The surface this antibody Fv covered was a mostly helical patch, rich in threonines, with an adjoining loop and several arginines around it. It belongs to a CopY family transcriptional regulator from an unclassified Chloroflexota bacterium, and the sequence may represent just one domain of the protein.

Target: MAEPSIRRLRRLGPDEKFLGPLESAVMDRLWKRGQATVREIVDDLGKTRSLAYTTVMTIMTRLHTKGLLQRDRDGKTYVYRPAFTQAQHRERLSRELVRGLVSEFGDVALAHFAAELEGVDAGHRAALRRIAANEGGRAAR

Starting Fv: VH: QVQLKESGPGLVAPSQSLSITCTVSGFSLTSYGVNWIRQPPGKGLEWLGMIFGEEFKSYNSALKSRLSITKDNSKSQVFLKMNSLQTDDTARYYCARTGDGDNANNGFDYWGQGTLVTVSA VL: DIQMTQTTSSLSASLGDRVTISCRASHDVDDFLNWYQQKPDGTLKLLIYYVSKLQSGVPSRFSGSGSGTDYSLTISNLEQEDVATYFCQQHLLDPLTFGGGTKLEIK

This is the structural model for those sequences.
Amino acid sequence: MAEPSIRRLRRLGPDEKFLGPLESAVMDRLWKRGQATVREIVDDLGKTRSLAYTTVMTIMTRLHTKGLLQRDRDGKTYVYRPAFTQAQHRERLSRELVRGLVSEFGDVALAHFAAELEGVDAGHRAALRRIAANEGGRAAR
Amino acid sequence: QVQLKESGPGLVAPSQSLSITCTVSGFSLTSYGVNWIRQPPGKGLEWLGMIFGEEFKSYNSALKSRLSITKDNSKSQVFLKMNSLQTDDTARYYCARTGDGDNANNGFDYWGQGTLVTVSA
Amino acid sequence: DIQMTQTTSSLSASLGDRVTISCRASHDVDDFLNWYQQKPDGTLKLLIYYVSKLQSGVPSRFSGSGSGTDYSLTISNLEQEDVATYFCQQHLLDPLTFGGGTKLEIK
């Protein structure tokens, strides 16, 4: 899959979108480090690009406002850390995208999921059905 | 209230060094960045560099061999030094604050009035 | 370096007009695009940051739009105090760069 599901789901509300490229790069560094200051992220990303310090700071502040980063003051600077693991973030985003599809399209979305199930091999289809059965009553809607 | 004010020499001879002081009030230099920008007469704006927090500095690569930005947190002052002045360094020099971190604002939200520096024999 | 181009260097309009000032970047700036106003006395202030966010204290008749490489500043209901030169600025990459400016005059 060349992209996550975002291209197929771009008609959903803007708050269901994946992170932009720079936000994603910052989050990837923070998930790898566990925590970082703005300077540490600038230094990491600056190995390939001369990103402006205050732009990286702006990105990290916005990620904090979105609830993706927590921060604490350590002396006169903030130390940021992910609010969720990368796996937890992917799970949250996947649930929001699926919920948006079902809310917007209802039975049409379900029909398209059923059609896509015909396109996968039998092993994957069986695994998807087990997941759907286990999640159906708790994760539906 | 947030204020920035530049103080410079006015007239400088070619090949000499320029020193400009930006005196700030209403915010801490440990929490906000300060940028230097210049504008030659009748021309546009050129970013020179910035200092942020305790250790971070960045310079315009076209000028960095001639530039030094430093600060004194206890005096609330930021200093620009530029060596080897030539007549095309004649400009109005501004200092400006960035980094409203709580609102994710990376614009230069407060500017000094600017100080004119003329490089002439 | 990212070049910022404002092809219109001077613009003349009447009080009450809607005016649009254009800015083009040589590369995608990921919406890290700001607008500044410079009054005739040389004083500068931030109008808009991050394409479309209005700086505190700036009248709502100012607005910004655009994405990628193409951005615009719009002034609705032009007033005498809006006589100024307007600069766009990218903040994605060092060196931070400004457009050449668009001088707005009242005819």

All structures and binding effects here were computed, and would need confirming by experiment. H: and L: mark the binder's heavy and light chains, residues without a prefix are the target's, and numbering runs sequentially along each chain rather than following an antibody scheme. Each mutant was built on and compared with the baseline, meaning the best design up to that point.

The first mutant combined H:F56→T, H:G99→P and L:L92→Y. H:F56 in CDR-H2 had rested against R39, V42 and Y53, and H:G99 in CDR-H3 had grazed M57. L:L92 in CDR-L3 had packed on L51 and formed a backbone hydrogen bond with A52. Predicted binding after these mutations was far weaker. The complex could not be modelled reliably, leaving no new contacts to inspect. A proline restricting the loop or a tyrosine crowding L51 could have been responsible, but the effects could not be separated.

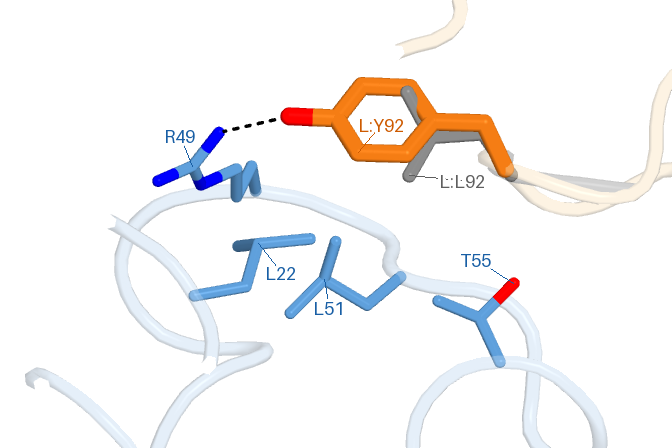
L:L92→Y near L22, R49, L51 and T55, with the old side chain in gray, the new one in orange and target residues in blue. Here and below, any dashes link polar atoms that lie close in one sampled model; the text goes by what most predictions agree on, which may be fewer bonds.

L:F32→D replaced a CDR-L1 ring that had lain across L22, T55, T58 and I59. With this mutation introduced, binding was predicted to stay about the same, so the baseline stood. The aspartate only brushed T55, and H:N106 lost its hydrogen bond to that threonine. Meanwhile H:D102 settled against T61, H:A104 against T54 and H:N105 against T55. These CDR-H3 contacts may have made up for the missing ring.

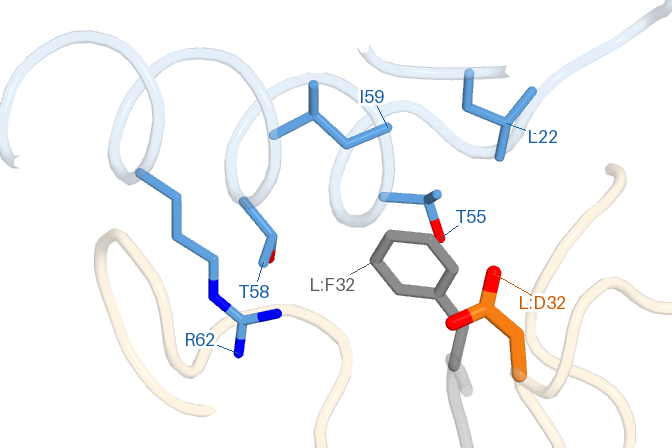
L:F32→D shown with L22, T55, T58, I59 and R62.

L:F32→A took the same ring off L22, T55, T58 and I59, leaving a methyl group. Following this mutation, the target was predicted to be bound far worse than by the baseline, and no dependable binding arrangement emerged. Lost packing alone could not account for that, since aspartate had given up the same packing. The contacts left the difference unexplained.

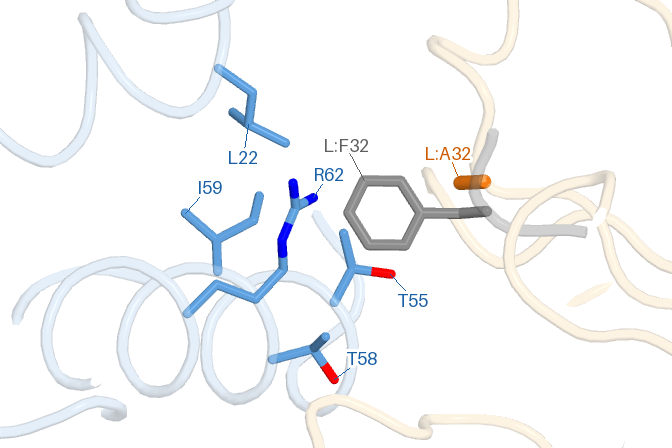
L:F32→A shown with L22, T55, T58, I59 and R62.

H:G99→A added a methyl group to the CDR-H3 glycine that had just reached M57. Modelled binding after this mutation was essentially the same. The alanine had no consistent contact with the target, suggesting that the loop could accept a small side chain here but had little use for it.

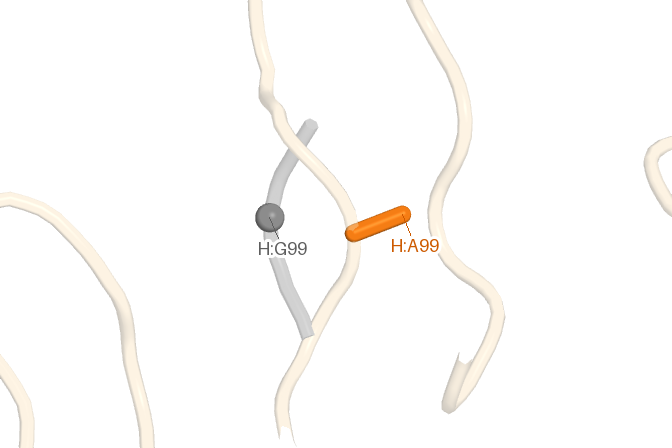
H:G99→A, with the old binder overlaid on the new pose and no target residue near enough to draw.

L:L93→S changed a CDR-L3 leucine that had leaned on L51. With serine in place, binding was expected to remain about level. The smaller side chain made only glancing contact with S50, L51 and A52, so the leucine pairing had probably contributed little.

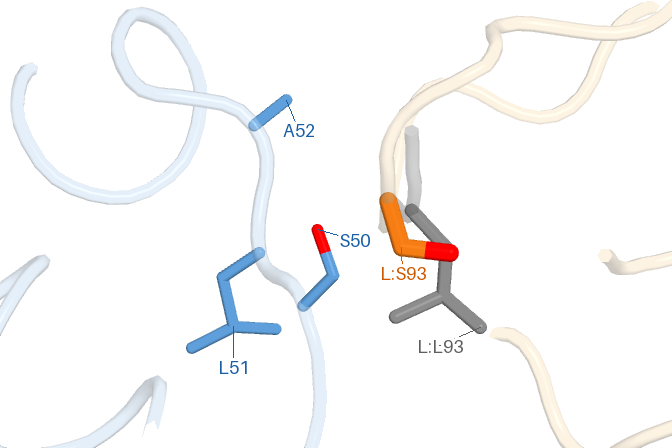
L:L93→S beside S50, L51 and A52.

The next mutant carried H:T30→M, H:E55→Q and L:F32→Y. H:T30 in CDR-H1 had packed on K76, H:E55 in CDR-H2 had formed a salt bridge with R39, and L:F32 had covered L22, T55, T58 and I59. Following these mutations, the target was predicted to be bound worse than by the baseline.

The methionine still met K76, but the neutral glutamine hardly reached R39, and the tyrosine kept only T55 and I59. L:L92 also came away from L51. H:E54 gained packing and a salt bridge with K76, which apparently did not offset the losses. No single mutation could be blamed.

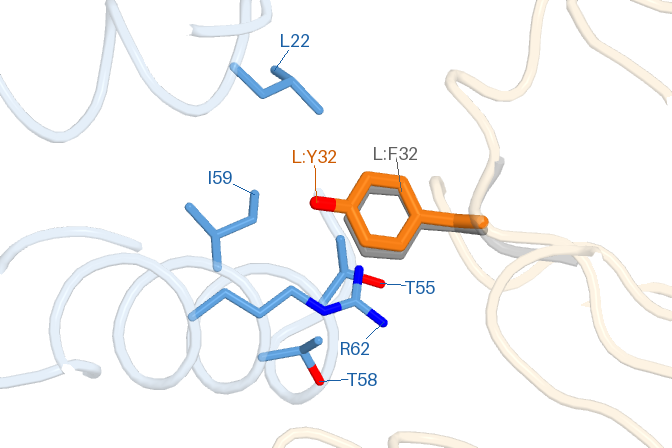
L:F32→Y shown with L22, T55, T58, I59 and R62.

L:L93→N put an amide in place of the leucine that had touched L51. Computed binding after this mutation was about the same. The asparagine rested on S50 instead. Together with the serine result, this suggested that the position did not need a hydrophobic side chain.

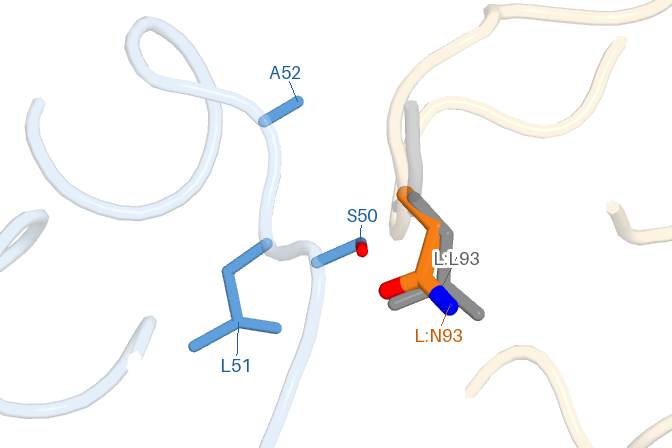
L:L93→N beside S50, L51 and A52.

H:D102→S removed the CDR-H3 carboxylate that had formed a salt bridge with R71, on a strand of the target. Once it was introduced, binding was predicted to hold roughly steady. The serine found no lasting partner. An exposed salt bridge often yields little net benefit, because both charges are already well solvated by water, and that may have applied here.

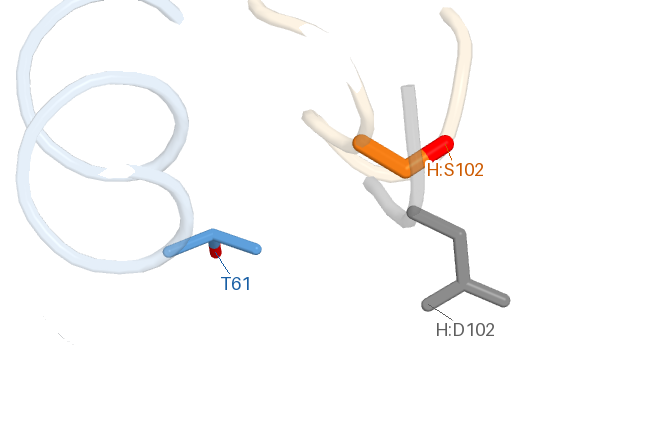
H:D102→S near T61, with the old binder overlaid on the new pose.

H:E55→L swapped the glutamate paired with R39 for a hydrophobic residue. Following this mutation, the target was expected to be bound about as well as by the baseline. The leucine made no persistent contact, so this salt bridge also looked dispensable. That made the lost charge a less likely sole cause of the decline in the mutant containing H:E55→Q.

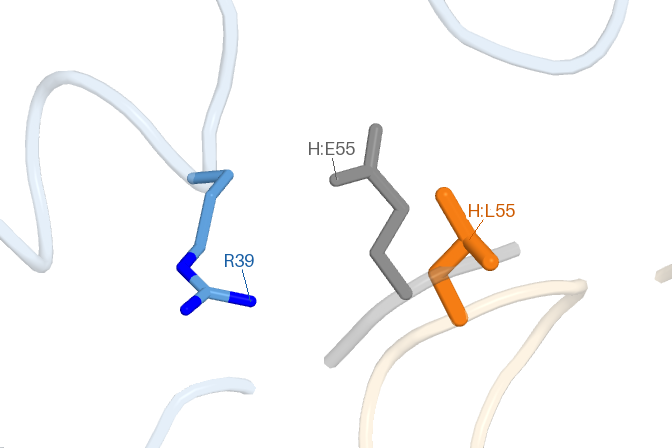
H:E55→L next to R39.

L:K53→Y, L:L93→V and L:D94→F came together. L:K53 in CDR-L2 had had no regular contact, and L:L93 had touched L51. L:D94 in CDR-L3 had packed on A52 while its backbone hydrogen-bonded to that of S50. Predicted binding after these mutations was much the same.

The tyrosine stayed clear of the target, the valine met S50 and L51, and L:D30 picked up a salt bridge with R49. The phenylalanine kept both the A52 packing and the S50 hydrogen bond. Because that bond used main-chain atoms, it could plausibly survive a very different side chain.

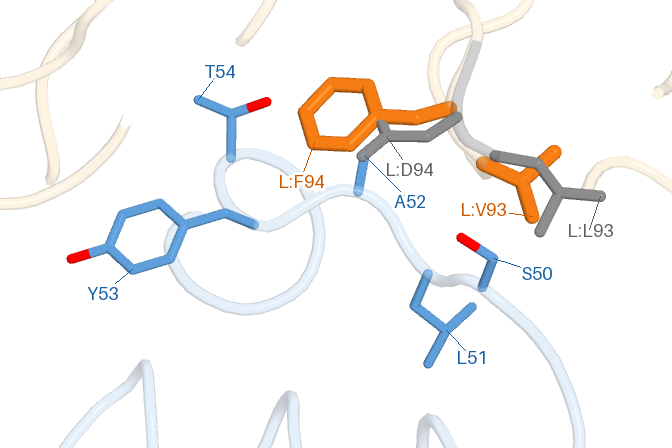
L:D94→F and L:L93→V along S50, L51, A52, Y53 and T54.

Another mutant joined H:F52→Y, L:F32→L and L:L92→S. H:F52 in CDR-H2 had sat against Y53, T54 and M57. L:F32 had spanned L22, T55, T58 and I59, and L:L92 had packed on L51 and bonded to the backbone of A52. With all three introduced, binding was predicted to weaken sharply, and the Fv could not be placed with confidence. Altering hydrophobic contacts on both chains at once may have been too disruptive, although the share of each mutation remained unknown.

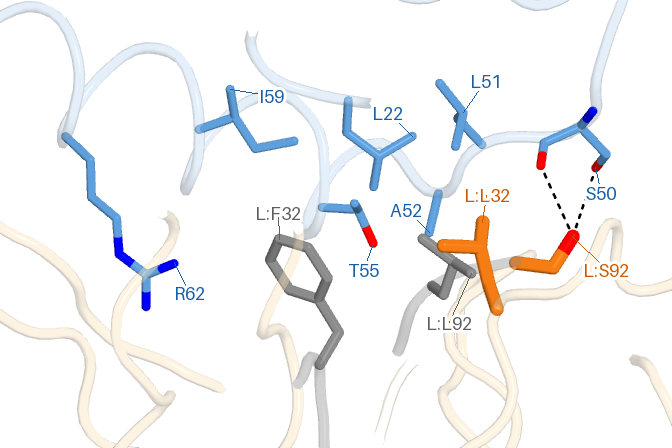
L:L92→S and L:F32→L among L22, S50, L51, A52, T55, I59 and R62.

L:L96→E placed a charge in CDR-L3, where leucine had lightly touched A52. Following this mutation, the target was modelled as bound worse than by the baseline. The glutamate packed on A52, L:H91 traded its hydrogen bond to T54 for one to T55, and H:E54 came up against K76. Alanine's side chain offers a carboxylate no partner, so the likely costs were a partly buried charge and the disturbed bonding next to it.

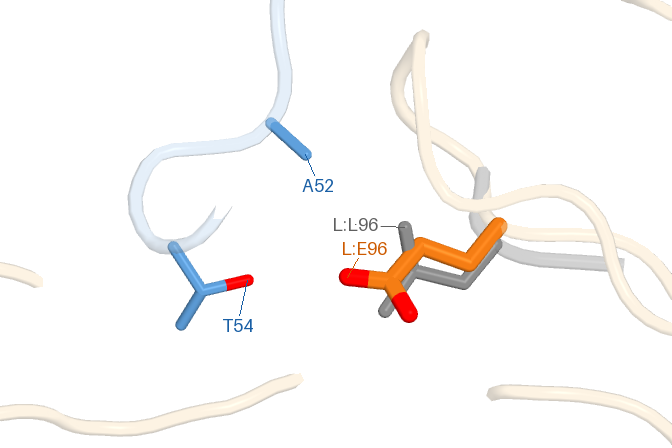
L:L96→E near A52 and T54.

H:F56→A removed the ring that had contacted R39, V42 and Y53. Expected binding after this mutation was about the same. The alanine retained only Y53, while H:M50 also packed on Y53 and H:E54 on K76. Neighbors seemed able to compensate, so losing this ring was probably not enough to explain the large drop in the first mutant.

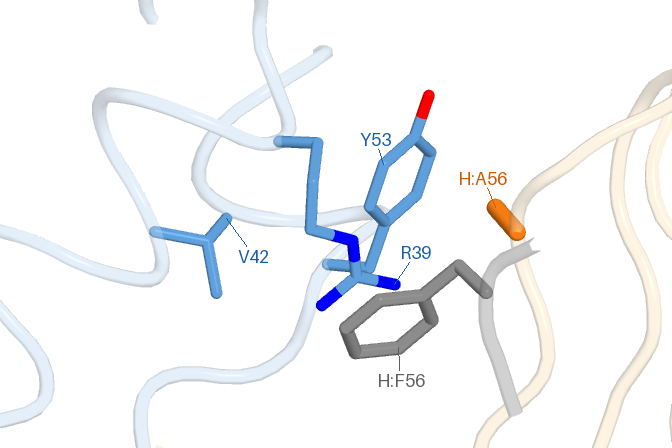
H:F56→A facing R39, V42 and Y53.

H:A104→Q lengthened a CDR-H3 residue that had packed on T61 and R62. With glutamine introduced, binding was predicted to improve, and this mutant became the baseline. The new side chain lay against T58 and R62 and hydrogen-bonded to R62. Glutamine probably suited this spot because its methylenes can pack along an arginine while its amide makes a polar contact that alanine cannot.

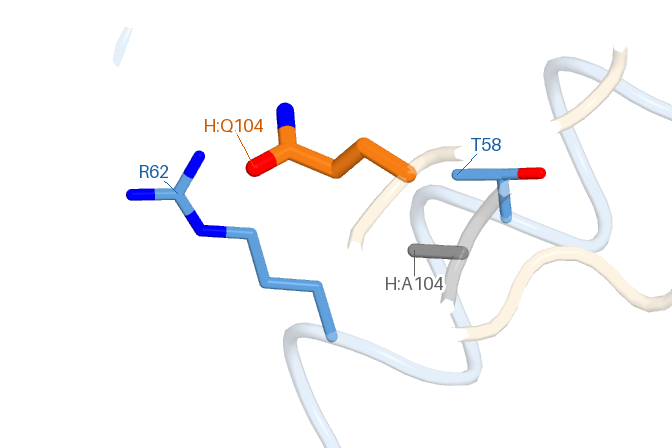
H:A104→Q near T58 and R62, with the old binder overlaid on the new pose.

On that background came H:Q104→L, L:D28→H and L:H91→W. H:Q104 had packed on T58 and R62 and hydrogen-bonded to R62, whereas L:D28 in CDR-L1 had had no stable contact. L:H91 in CDR-L3 had hydrogen-bonded to T54 and made a backbone hydrogen bond with T55. Following these mutations, the target was predicted to be bound far worse than by the baseline.

The leucine still packed on R62 but could not hydrogen-bond to it, and L:H28 remained out of contact. The tryptophan kept the T55 backbone bond and pressed on T55 and T58, but the T54 bond was gone. The Fv shifted, with H:M50 replacing H:T98 against T54. Both the lost polar contacts and the bulky indole were plausible causes.

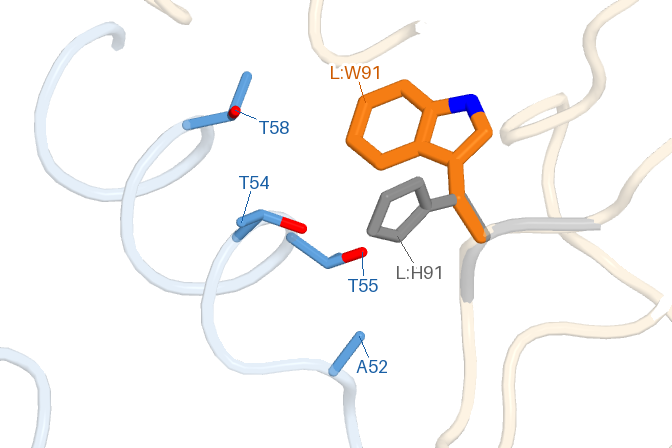
L:H91→W among A52, T54, T55 and T58.

H:G101→T changed a CDR-H3 glycine that, in the current baseline, had only skimmed M57 and T58. Computed binding after this mutation was about the same, and it was not kept. The threonine packed on M57, and H:N106 gained a hydrogen bond to T58. There was evidently room for a side chain, though these added contacts brought no clear benefit.

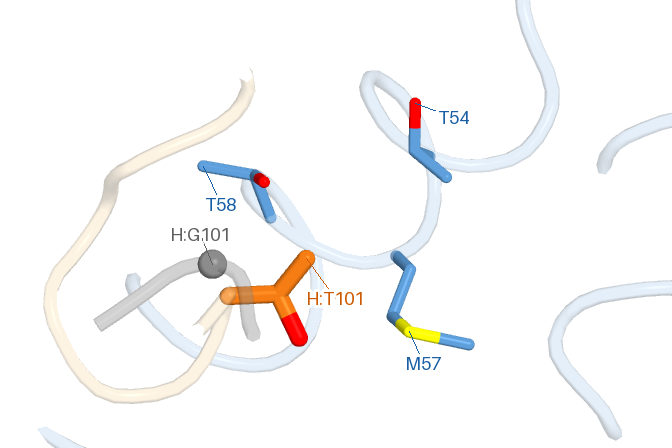
H:G101→T near T54, M57 and T58.

H:E54→D, H:F56→Y and H:G101→P were then combined. In the baseline, the CDR-H2 residues H:E54 and H:F56 had packed on K76 and Y53 respectively, and H:G101 had grazed M57 and T58. With these mutations introduced, binding was predicted to improve, and all three were carried forward.

The shorter aspartate packed on Y53 and hydrogen-bonded to it, the tyrosine contacted both R39 and Y53, and the proline rested on M57. The H:D102 salt bridge with R71 and the L:Y50 packing on R62 were regained, while H:N106 stopped packing on T54. A closer fit around Y53 or a stiffer CDR-H3 may have helped, but none of these mutations was tested alone.

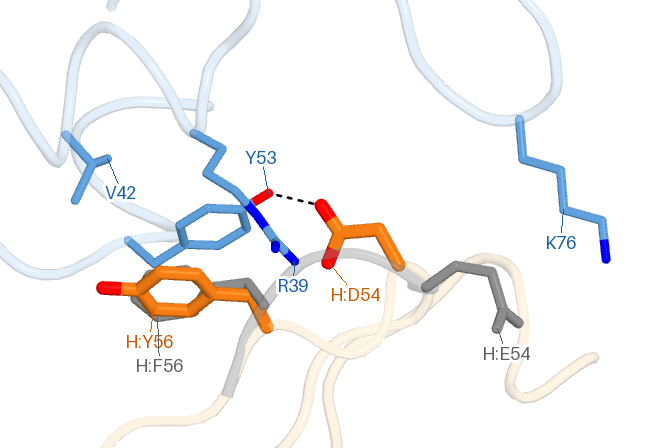
H:F56→Y and H:E54→D shown with R39, V42, Y53 and K76.

That mutant was the best design overall, differing from the start by H:E54→D, H:F56→Y, H:G101→P and H:A104→Q. Its predicted binding was far better than the starting Fv's, with moderate confidence in the modelled interface.

Final Fv: VH: QVQLKESGPGLVAPSQSLSITCTVSGFSLTSYGVNWIRQPPGKGLEWLGMIFGDEYKSYNSALKSRLSITKDNSKSQVFLKMNSLQTDDTARYYCARTGDPDNQNNGFDYWGQGTLVTVSA VL: DIQMTQTTSSLSASLGDRVTISCRASHDVDDFLNWYQQKPDGTLKLLIYYVSKLQSGVPSRFSGSGSGTDYSLTISNLEQEDVATYFCQQHLLDPLTFGGGTKLEIK

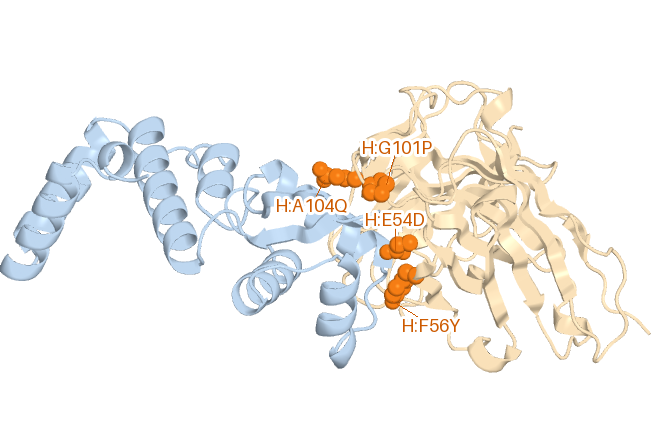
The whole final complex, with the target in pale blue, the binder in pale orange and the side chains that differ from the start as orange spheres.

For this target, the predictions favored a mix of packing and hydrogen bonding along the helix from Y53 to R62. The clearest preference was for glutamine at H:104, a side chain long enough to lie against R62 and polar enough to bond with it, alongside L:Y50. Around Y53 and M57, they favored a short acid at H:54, tyrosine at H:56 and proline at H:101 as a set, with the H:F52 ring retained. L:H91 and H:N106 supplied hydrogen bonds to T54 and T55, and L:F32 covered T55 and I59. The S50 to A52 loop was held by the backbones of L:L92 and L:D94, with leucine packing on L51.

There was latitude at L:93, and the salt bridges to R39 and R71 could each be given up. The predictions argued against alanine at L:32, although aspartate was tolerated, and against glutamate at L:96 beside A52. Replacing H:F52, L:H91 or L:L92 also looked risky, though that evidence came only from combined mutations.